# Tuning a nanobody against a fungal Y3-like protein

The target was a glycan binding protein Y3-like domain-containing protein from Sordariomycetes, and the sequence used may be one domain of it.

Target sequence: MRSFACLLAGLTLVLGKCHTSGAEWATQRTFALTKAREVCELKFSINRWSAGEALGACYNLDSTKKVDLVLERISTGDDEREISVDECFDGFQKEINGCDQGGVSSYTNWKYSGDANAGQCNADN

Starting nanobody: QVQLVESGGGSVQAGGSLRLSCVASGDISSIFAFGWFRQAPGKEREGVAALKTDNGLTYYADSVKGRFTVSLDNAKNTVYLQMNSLKPEDTALYYCAAGLNPLWSTRRVDYYDYWGQGTQVTVSA

The two are predicted to dock like this:
């Protein structure tokens, strides 16, 4: 009888890291999760994704903090891919819930960045 | 009201390099992202690279990764596209674009509000 416990590790996470600087979610974690679901529903899940394509969104969390959400298709090929709302949100919620300052994780097809930053979404003042 | 003026296009042999410049003027403090796009004859305009103005992070289409570099000089309000290892397939009219919306894309033209006139790049075999 053989056990293949290592099979699951090879198919899911490729690389993940929490940020160690920047702003913390603090009291705004739930609001960041709300925005991650919203952008998944309205933008990311309705898109057909070419290899290497990235889309990002910024939302103000309060007067001093913002969230940057980036989804990238990292798998190669000529095809276009779709992502369900549930898979999209699950990737972002892992960064938001699992990392106090946000994080970045790569999987087989998708790379998720959910990042808490100081400031506002406008470029300058 | 933002004006974008590209320069630096020209003809070069395969393997060569060119550096495009895009000078931004007007209400530039509200620009969230710059993008570089290109359009070959008979083809649709395609995204090449994007740069977020608030943190300088850059993103590239798969076809140019490792060969092209986008950068911003805030003092000159100038966005650059350094193109190395040029191939005949890179021949196109190159456009600089600016978006005011805190949504951005490496691919989608509809995320960008202002466009330059374009500068021609021709790469001969």
């Amino acid at each position: 009888m053989r056990s293949f416990a290592c099979l699951l590790a090879g198919l899911t996470l490729v690389l993940g890291k929490c940020h160690t600087s920047g702003a913390e979610w603090a009291t705004q974690r739930t609001f960041a999760l709300t925005k991650a679901r919203e952008v998944c529903e309205l933008k990311f899940s309705i898109n057909r994704w070419s290899a290497g394509e990235a889309l990002g969104a910024c939302y103000n969390l309060d007067s001093t903090k913002k969230v940057d959400l980036v989804l990238e298709r990292i798998s190669t090929g000529d095809d276009e891919r779709e992502i369900s709302v549930d898979e999209c949100f699950d990737g972002f919620q892992k960064e938001i819930n699992g990392c106090d300052q946000g994080g970045v994780s790569s999987y087989t097809n998708w790379k998720y960045s959910g990042d808490a930053n100081a400031g506002q979404c406008n470029a300058d003042n | 009201q933002v004006q974008l003026v590209e320069s630096g296009g020209g003809s070069v042999q395969a393997g060569g390099s060119l550096r495009l410049s895009c000078v931004a003027s007007g209400d530039i403090s509200s620009i969230f992202a710059f993008g570089w796009f290109r359009q070959a004859p008979g083809k649709e305009r395609e995204g090449v690279a994007a740069l977020k103005t608030d943190n300088g992070l850059t993103y590239y289409a798969d076809s140019v990764k490792g060969r092209f570099t986008v950068s911003l000089d805030n003092a000159k309000n100038t966005v650059y596209l350094q193109m190395n290892s040029l191939k005949p397939e890179d021949t196109a009219l190159y456009y600089c674009a600016a978006g005011l919306n805190p949504l951005w894309s490496t691919r989608r033209v509809d995320y960008y509000d202002y466009w330059g006139q374009g500068t021609q790049v021709t790469v001969s075999a």

The site centered on the target's G52–Y59 strand, along with strand residues D68, V70 and E72, helix residue K43 and nearby loops. The nanobody's CDR3 lay alongside that strand, with P102, W104 and T106 making backbone hydrogen bonds to target C58, G56 and A54, respectively. Binder R107 and R108 formed salt bridges with target E53.

All structures here were computed, and every verdict on binding is a prediction from a modeled interface rather than a measurement. Residues are numbered sequentially along each chain, not by an antibody scheme. Each trial mutated the best nanobody so far, called the baseline.

## 1. Y111→K

Y111→K in CDR3 reduced predicted binding. The tyrosine had only grazed target K43 and L55, while the lysine found no stable partner and the nanobody adopted a different pose. A positive charge near target K43 may have been unwelcome, or the ring may have supported the loop. The starting design remained the baseline.

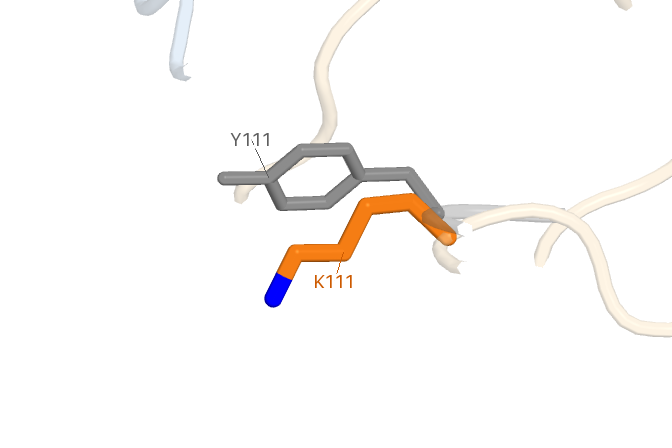
Y111→K with the old binder laid onto the new pose, the old side chain in gray and the new in orange; target residues, blue in other close-ups, are too distant to appear. Throughout, dashed lines are the polar contacts of just the one model drawn; the description keeps to bonds found in a majority of the models.

## 2. F32→Y, K52→A and L103→M

Together, F32→Y, K52→A and L103→M improved predicted binding. In CDR1, the ring at position 32 stayed against target C58 and exchanged C121 for N122. Alanine at CDR2 position 52 gave up a salt bridge to target D68, and methionine in CDR3 took over leucine's contacts with target K43 and A57. No single mutation can be credited, but the salt bridge was dispensable in this combination. All three were carried forward.

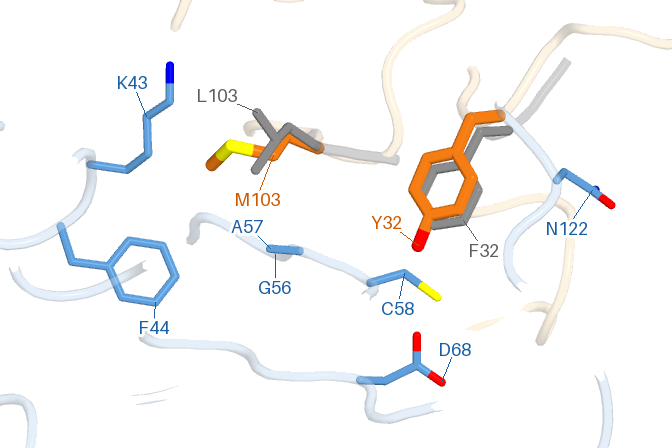
L103→M and F32→Y, with target residues including K43, A57, C58, D68 and N122.

## 3. N101→S and V109→P

The CDR3 pair N101→S and V109→P brought a predicted gain and joined the baseline. Neither position held a lasting contact with the target before or after, so contacts do not explain the result. Proline restricts the backbone and might have steadied the loop, but its effect was not separated from serine's.

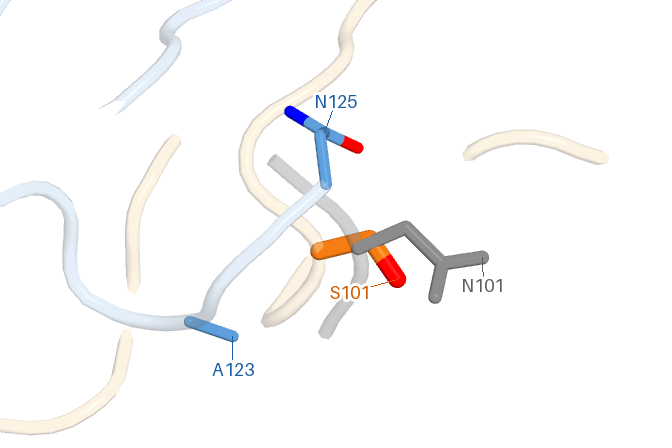
N101→S near target A123 and N125.

## 4. Y111→F

With Y111→F, the nanobody was predicted to bind worse, so tyrosine stayed. Both rings rested against target L55, leaving no change in contacts to account for the loss. Phenylalanine lacks only the hydroxyl, which suggests that this polar group helped, perhaps by interacting with water or the nanobody itself.

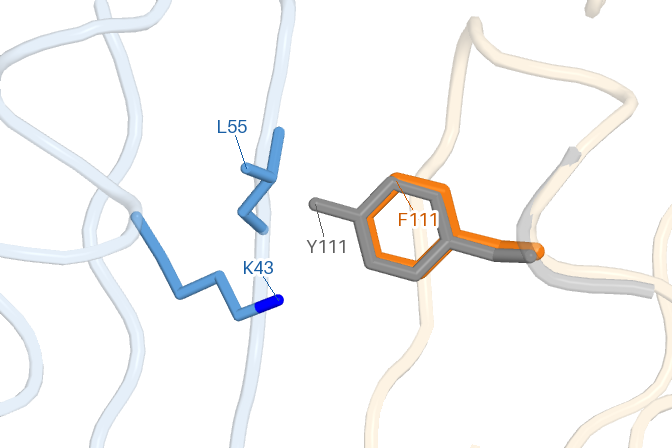
Y111→F beside target K43 and L55.

## 5. D54→R

The CDR2 charge reversal D54→R underperformed in silico and was dropped. Aspartate had formed a salt bridge with target K66 while sitting near the negative D68. Arginine removed that acidic pairing but put a positive charge near K66, a likely source of repulsion. New contacts from binder Y32 and L100 to the target's C121–N122 segment did not compensate.

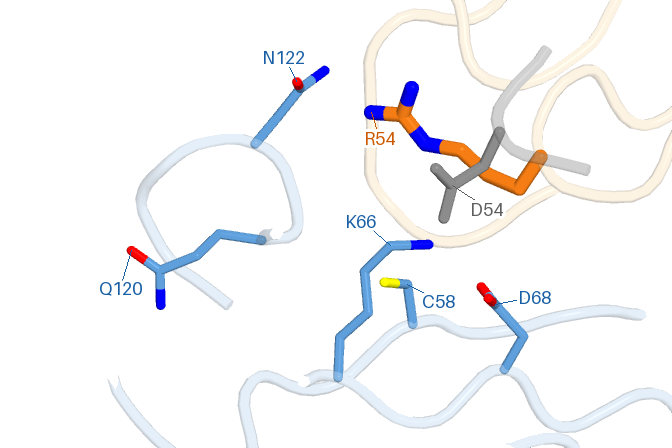
D54→R with target residues including K66, D68 and N122.

## 6. I31→V, Y32→W and Y111→E

Combining I31→V, Y32→W and Y111→E caused a large predicted loss, and none was kept. In the baseline, the I31 backbone hydrogen-bonded to target N122, Y32 met target C58 and hydrogen-bonded to D68, and Y111 leaned on target L55. The variant could not be placed reliably on the target, so its contacts and the source of the damage are unknown.

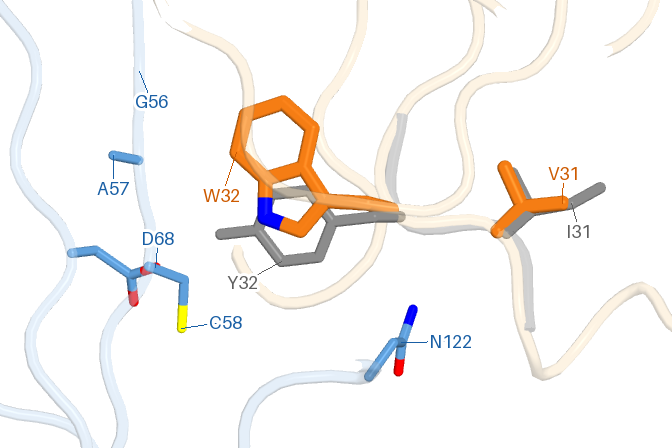
Y32→W and I31→V laid onto the earlier design's pose, near target C58, D68 and N122.

## 7. R107→Y

Predicted binding was reduced by R107→Y in CDR3. Tyrosine still lay against target S50 and E53 and added a hydrogen bond to the A51 backbone, but the salt bridge to target E80 disappeared. Binder T106 also lost its packing against target A54. This acidic patch probably suits a long, positive side chain better than a neutral ring, and arginine was retained.

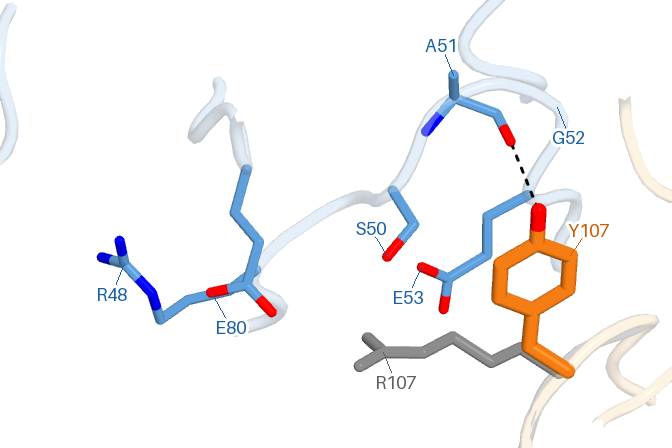
R107→Y among target residues including S50, A51, E53 and E80.

## 8. I31→Y and Y32→R

The CDR1 mutations I31→Y and Y32→R gave a predicted loss. Position 31 lost its backbone hydrogen bond to target N122. Arginine at 32 reached target C58 and C121, but gave up tyrosine's hydrogen bond to D68 and sat near the positive K66. Either the missing bonds or repulsion could have been responsible. The baseline stood.

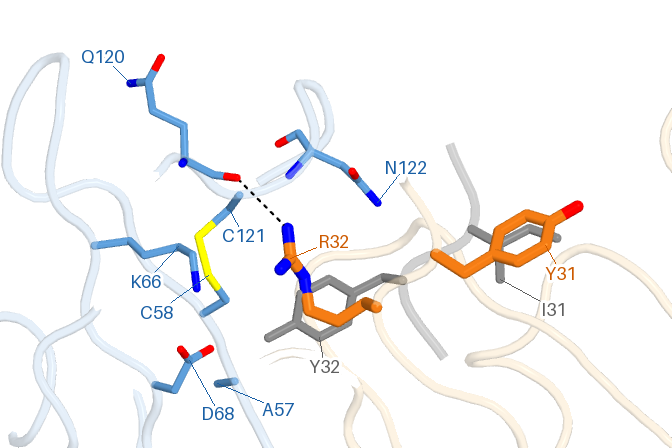
Y32→R and I31→Y with target residues including C58, K66, D68, C121 and N122.

## 9. T106→L

T106→L sharply reduced predicted binding and was discarded. Threonine had engaged target A54 through backbone pairing, a further hydrogen bond to its backbone and close packing. With leucine, no dependable pose emerged. Leucine is bulkier and has no hydroxyl, so a small polar side chain may be needed where CDR3 runs so close to the target strand.

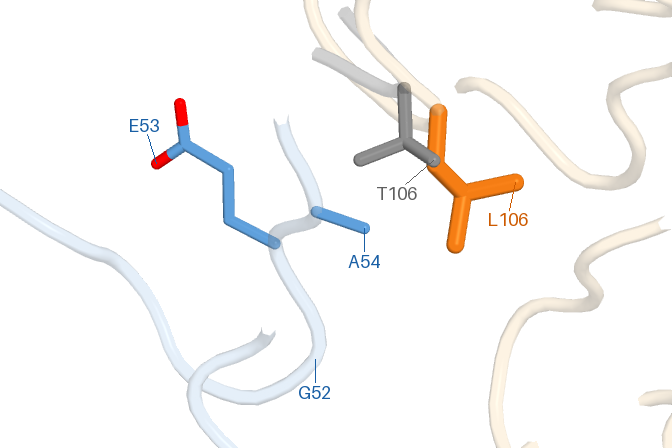
T106→L beside target G52, E53 and A54.

## 10. N55→A and Y111→L

The variant carrying N55→A and Y111→L underperformed the baseline in silico and was set aside. CDR2 position 55 stayed peripheral, brushing target D115 instead of D68. Leucine at 111 did not maintain tyrosine's contact with target L55, and binder R108 lost its hydrogen bond to target N47. This fits a preference for tyrosine at 111, although N55→A may have contributed.

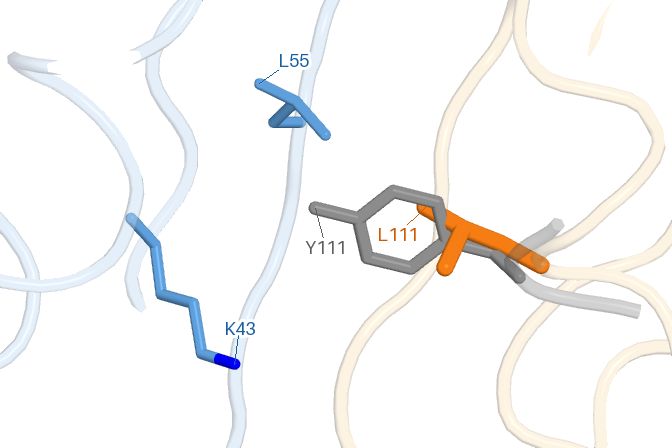
Y111→L near target K43 and L55.

## 11. L100→T

L100→T in CDR3 improved predicted binding and was adopted. Leucine had only skimmed target A123, and threonine made no persistent contact. Elsewhere, binder S29 and Y32 gained hydrogen bonds to target N122, while D54 lost its salt bridge to target K66 and Y59 left target A54 and V70. The benefit was probably indirect, with a smaller residue perhaps letting CDR1 settle against the target's C-terminal loop.

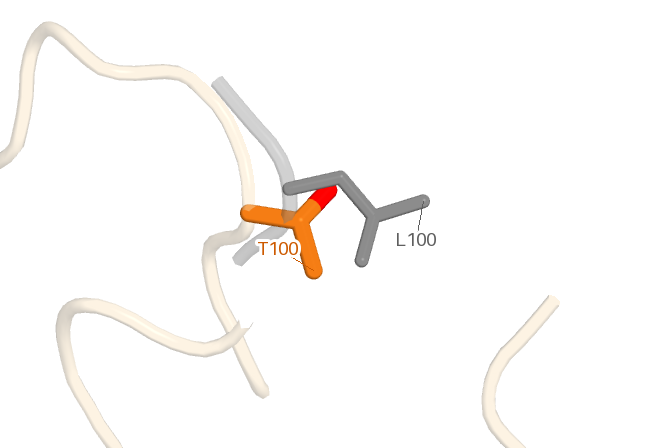
L100→T, with no target residue close enough to be drawn.

## 12. Y32→W

Enlarging the ring with Y32→W produced a predicted loss. Tryptophan kept the contacts with target C58 and N122 and added C121, but lacked tyrosine's hydrogen bond to the N122 backbone. Binder D54 and Y59 recovered the contacts lost in trial 11, yet this was not enough. Tyrosine's fit and hydrogen bonding seemed to matter more than extra surface, and it stayed.

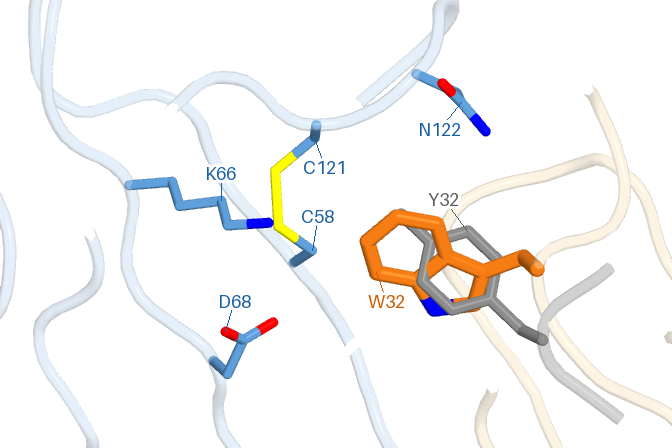
Y32→W with target C58, K66, D68, C121 and N122.

## 13. Y32→H and Y111→F

With Y32→H and Y111→F, the design was predicted to bind far worse, and the baseline was kept. Histidine preserved the hydrogen bond to the target's N122 backbone but traded C58 for C121. Phenylalanine had no stable contact where tyrosine had lightly met target K43 and L55. The pose shifted, and binder S29 lost its bond to target N122. Since Y111→F had already hurt alone, histidine cannot be assigned all the blame.

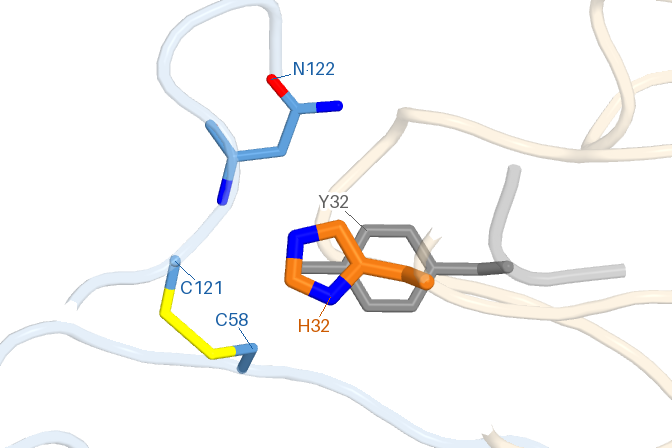
Y32→H near target C58, C121 and N122.

## 14. S101→N, M103→L and T106→P

S101→N, M103→L and T106→P together led to a large predicted loss and were rejected. In the baseline, S101 had no regular partner, M103 touched target V39, K43, A57 and N125, and T106 hydrogen-bonded to target A54. The variant gave no trustworthy pose. Proline is the likeliest cause, since the other mutations restored starting residues and proline has neither a backbone NH nor a hydroxyl to offer A54. It was not tested alone, however.

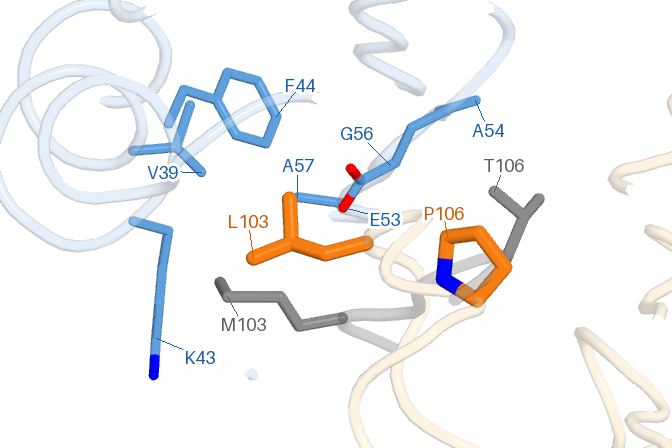
M103→L and T106→P laid onto the earlier design's pose, near target V39, K43, A54 and A57.

## 15. M103→I

M103→I outperformed the baseline in silico and was carried forward. Isoleucine kept methionine's contacts with target K43 and A57 but no longer reached V39 or N125, so the contacts alone do not explain the gain. A compact, β-branched side chain may suit this strand-like stretch and has less flexibility to lose on binding.

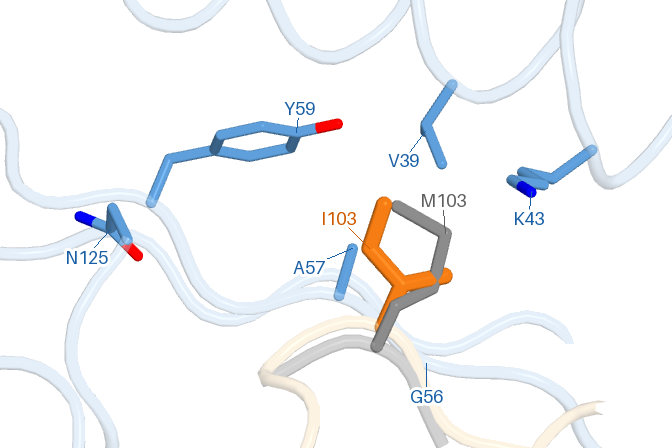
M103→I with target residues including V39, K43, A57 and N125.

## 16. Y32→E, N55→D and R108→K

Predicted binding was greatly reduced by Y32→E, N55→D and R108→K, so none was retained. Glutamate at 32 hydrogen-bonded to the backbone of target N122 and A123 but left C58. Aspartate at 55 sat near the target's negative D68 and D115, and the pose shifted. Lysine at 108 reproduced arginine's bonds to target N47, R48 and E53, making the new acidic residues the more plausible causes.

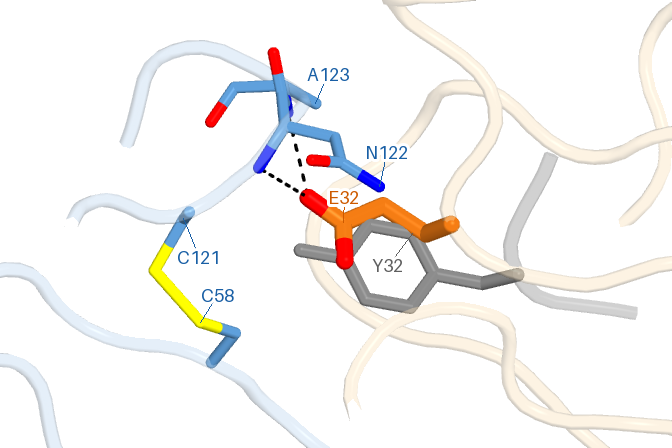
Y32→E beside target C58, C121, N122 and A123.

## 17. T100→F

T100→F resulted in a large predicted loss, and threonine stayed. Both residues made only glancing contact with target A123. Farther along CDR3, T106 gained packing against target A54 and R107 lost a hydrogen bond to the target's R48 backbone. These modest changes hardly explain so large an effect. Still, threonine beat both leucine and phenylalanine, suggesting that hydrophobic bulk here disturbs the loop.

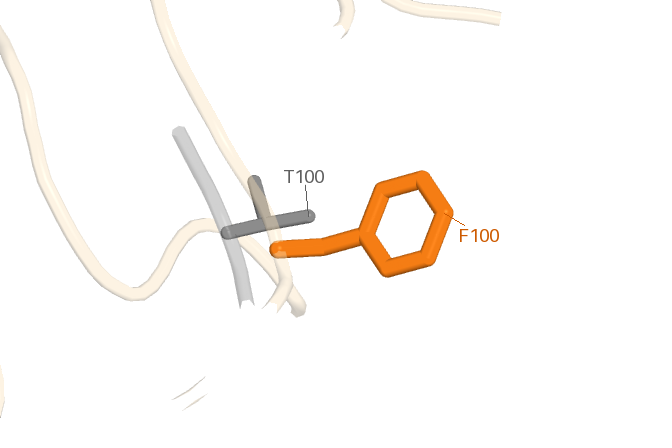
T100→F, with no target residue near enough to appear.

## The final design

The best design came from trial 15 and was predicted to bind far better than the starting nanobody, with a confidently modeled interface. Relative to the start, it carried F32→Y, K52→A, L100→T, N101→S, L103→I and V109→P.

Final sequence: QVQLVESGGGSVQAGGSLRLSCVASGDISSIYAFGWFRQAPGKEREGVAALATDNGLTYYADSVKGRFTVSLDNAKNTVYLQMNSLKPEDTALYYCAAGTSPIWSTRRPDYYDYWGQGTQVTVSA

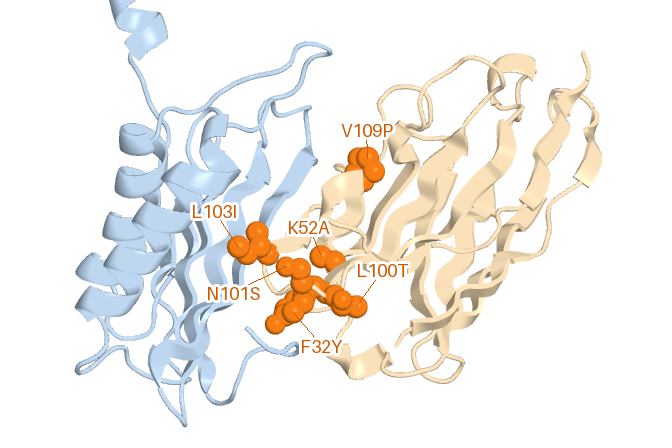
The final complex, with the target in pale blue, the binder in pale orange and side chains that differ from the start as orange spheres.

## What this target wants from a binder

The predictions favor a CDR3 that pairs with the target's A54–C58 backbone through P102, W104 and T106. Along it, they favor a compact hydrophobic isoleucine at 103 against target K43 and A57, and a small, hydrogen-bonding threonine at 106. W104 covered target A54–G56 and V70, though it was never varied. Positive side chains at 107 and 108 complement the acidic patch around target E53 and E80, with the direct evidence coming from 107.

Around this core, the predictions favor tyrosine at 32, bridging target C58 and N122, tyrosine at 111 despite its light contact, and a small polar residue at 100. They argue against leucine and probably proline at 106, hydrophobic bulk at 100, and positive charge near target K66. More tentatively, they discourage adding negative charge near target D68 and D115.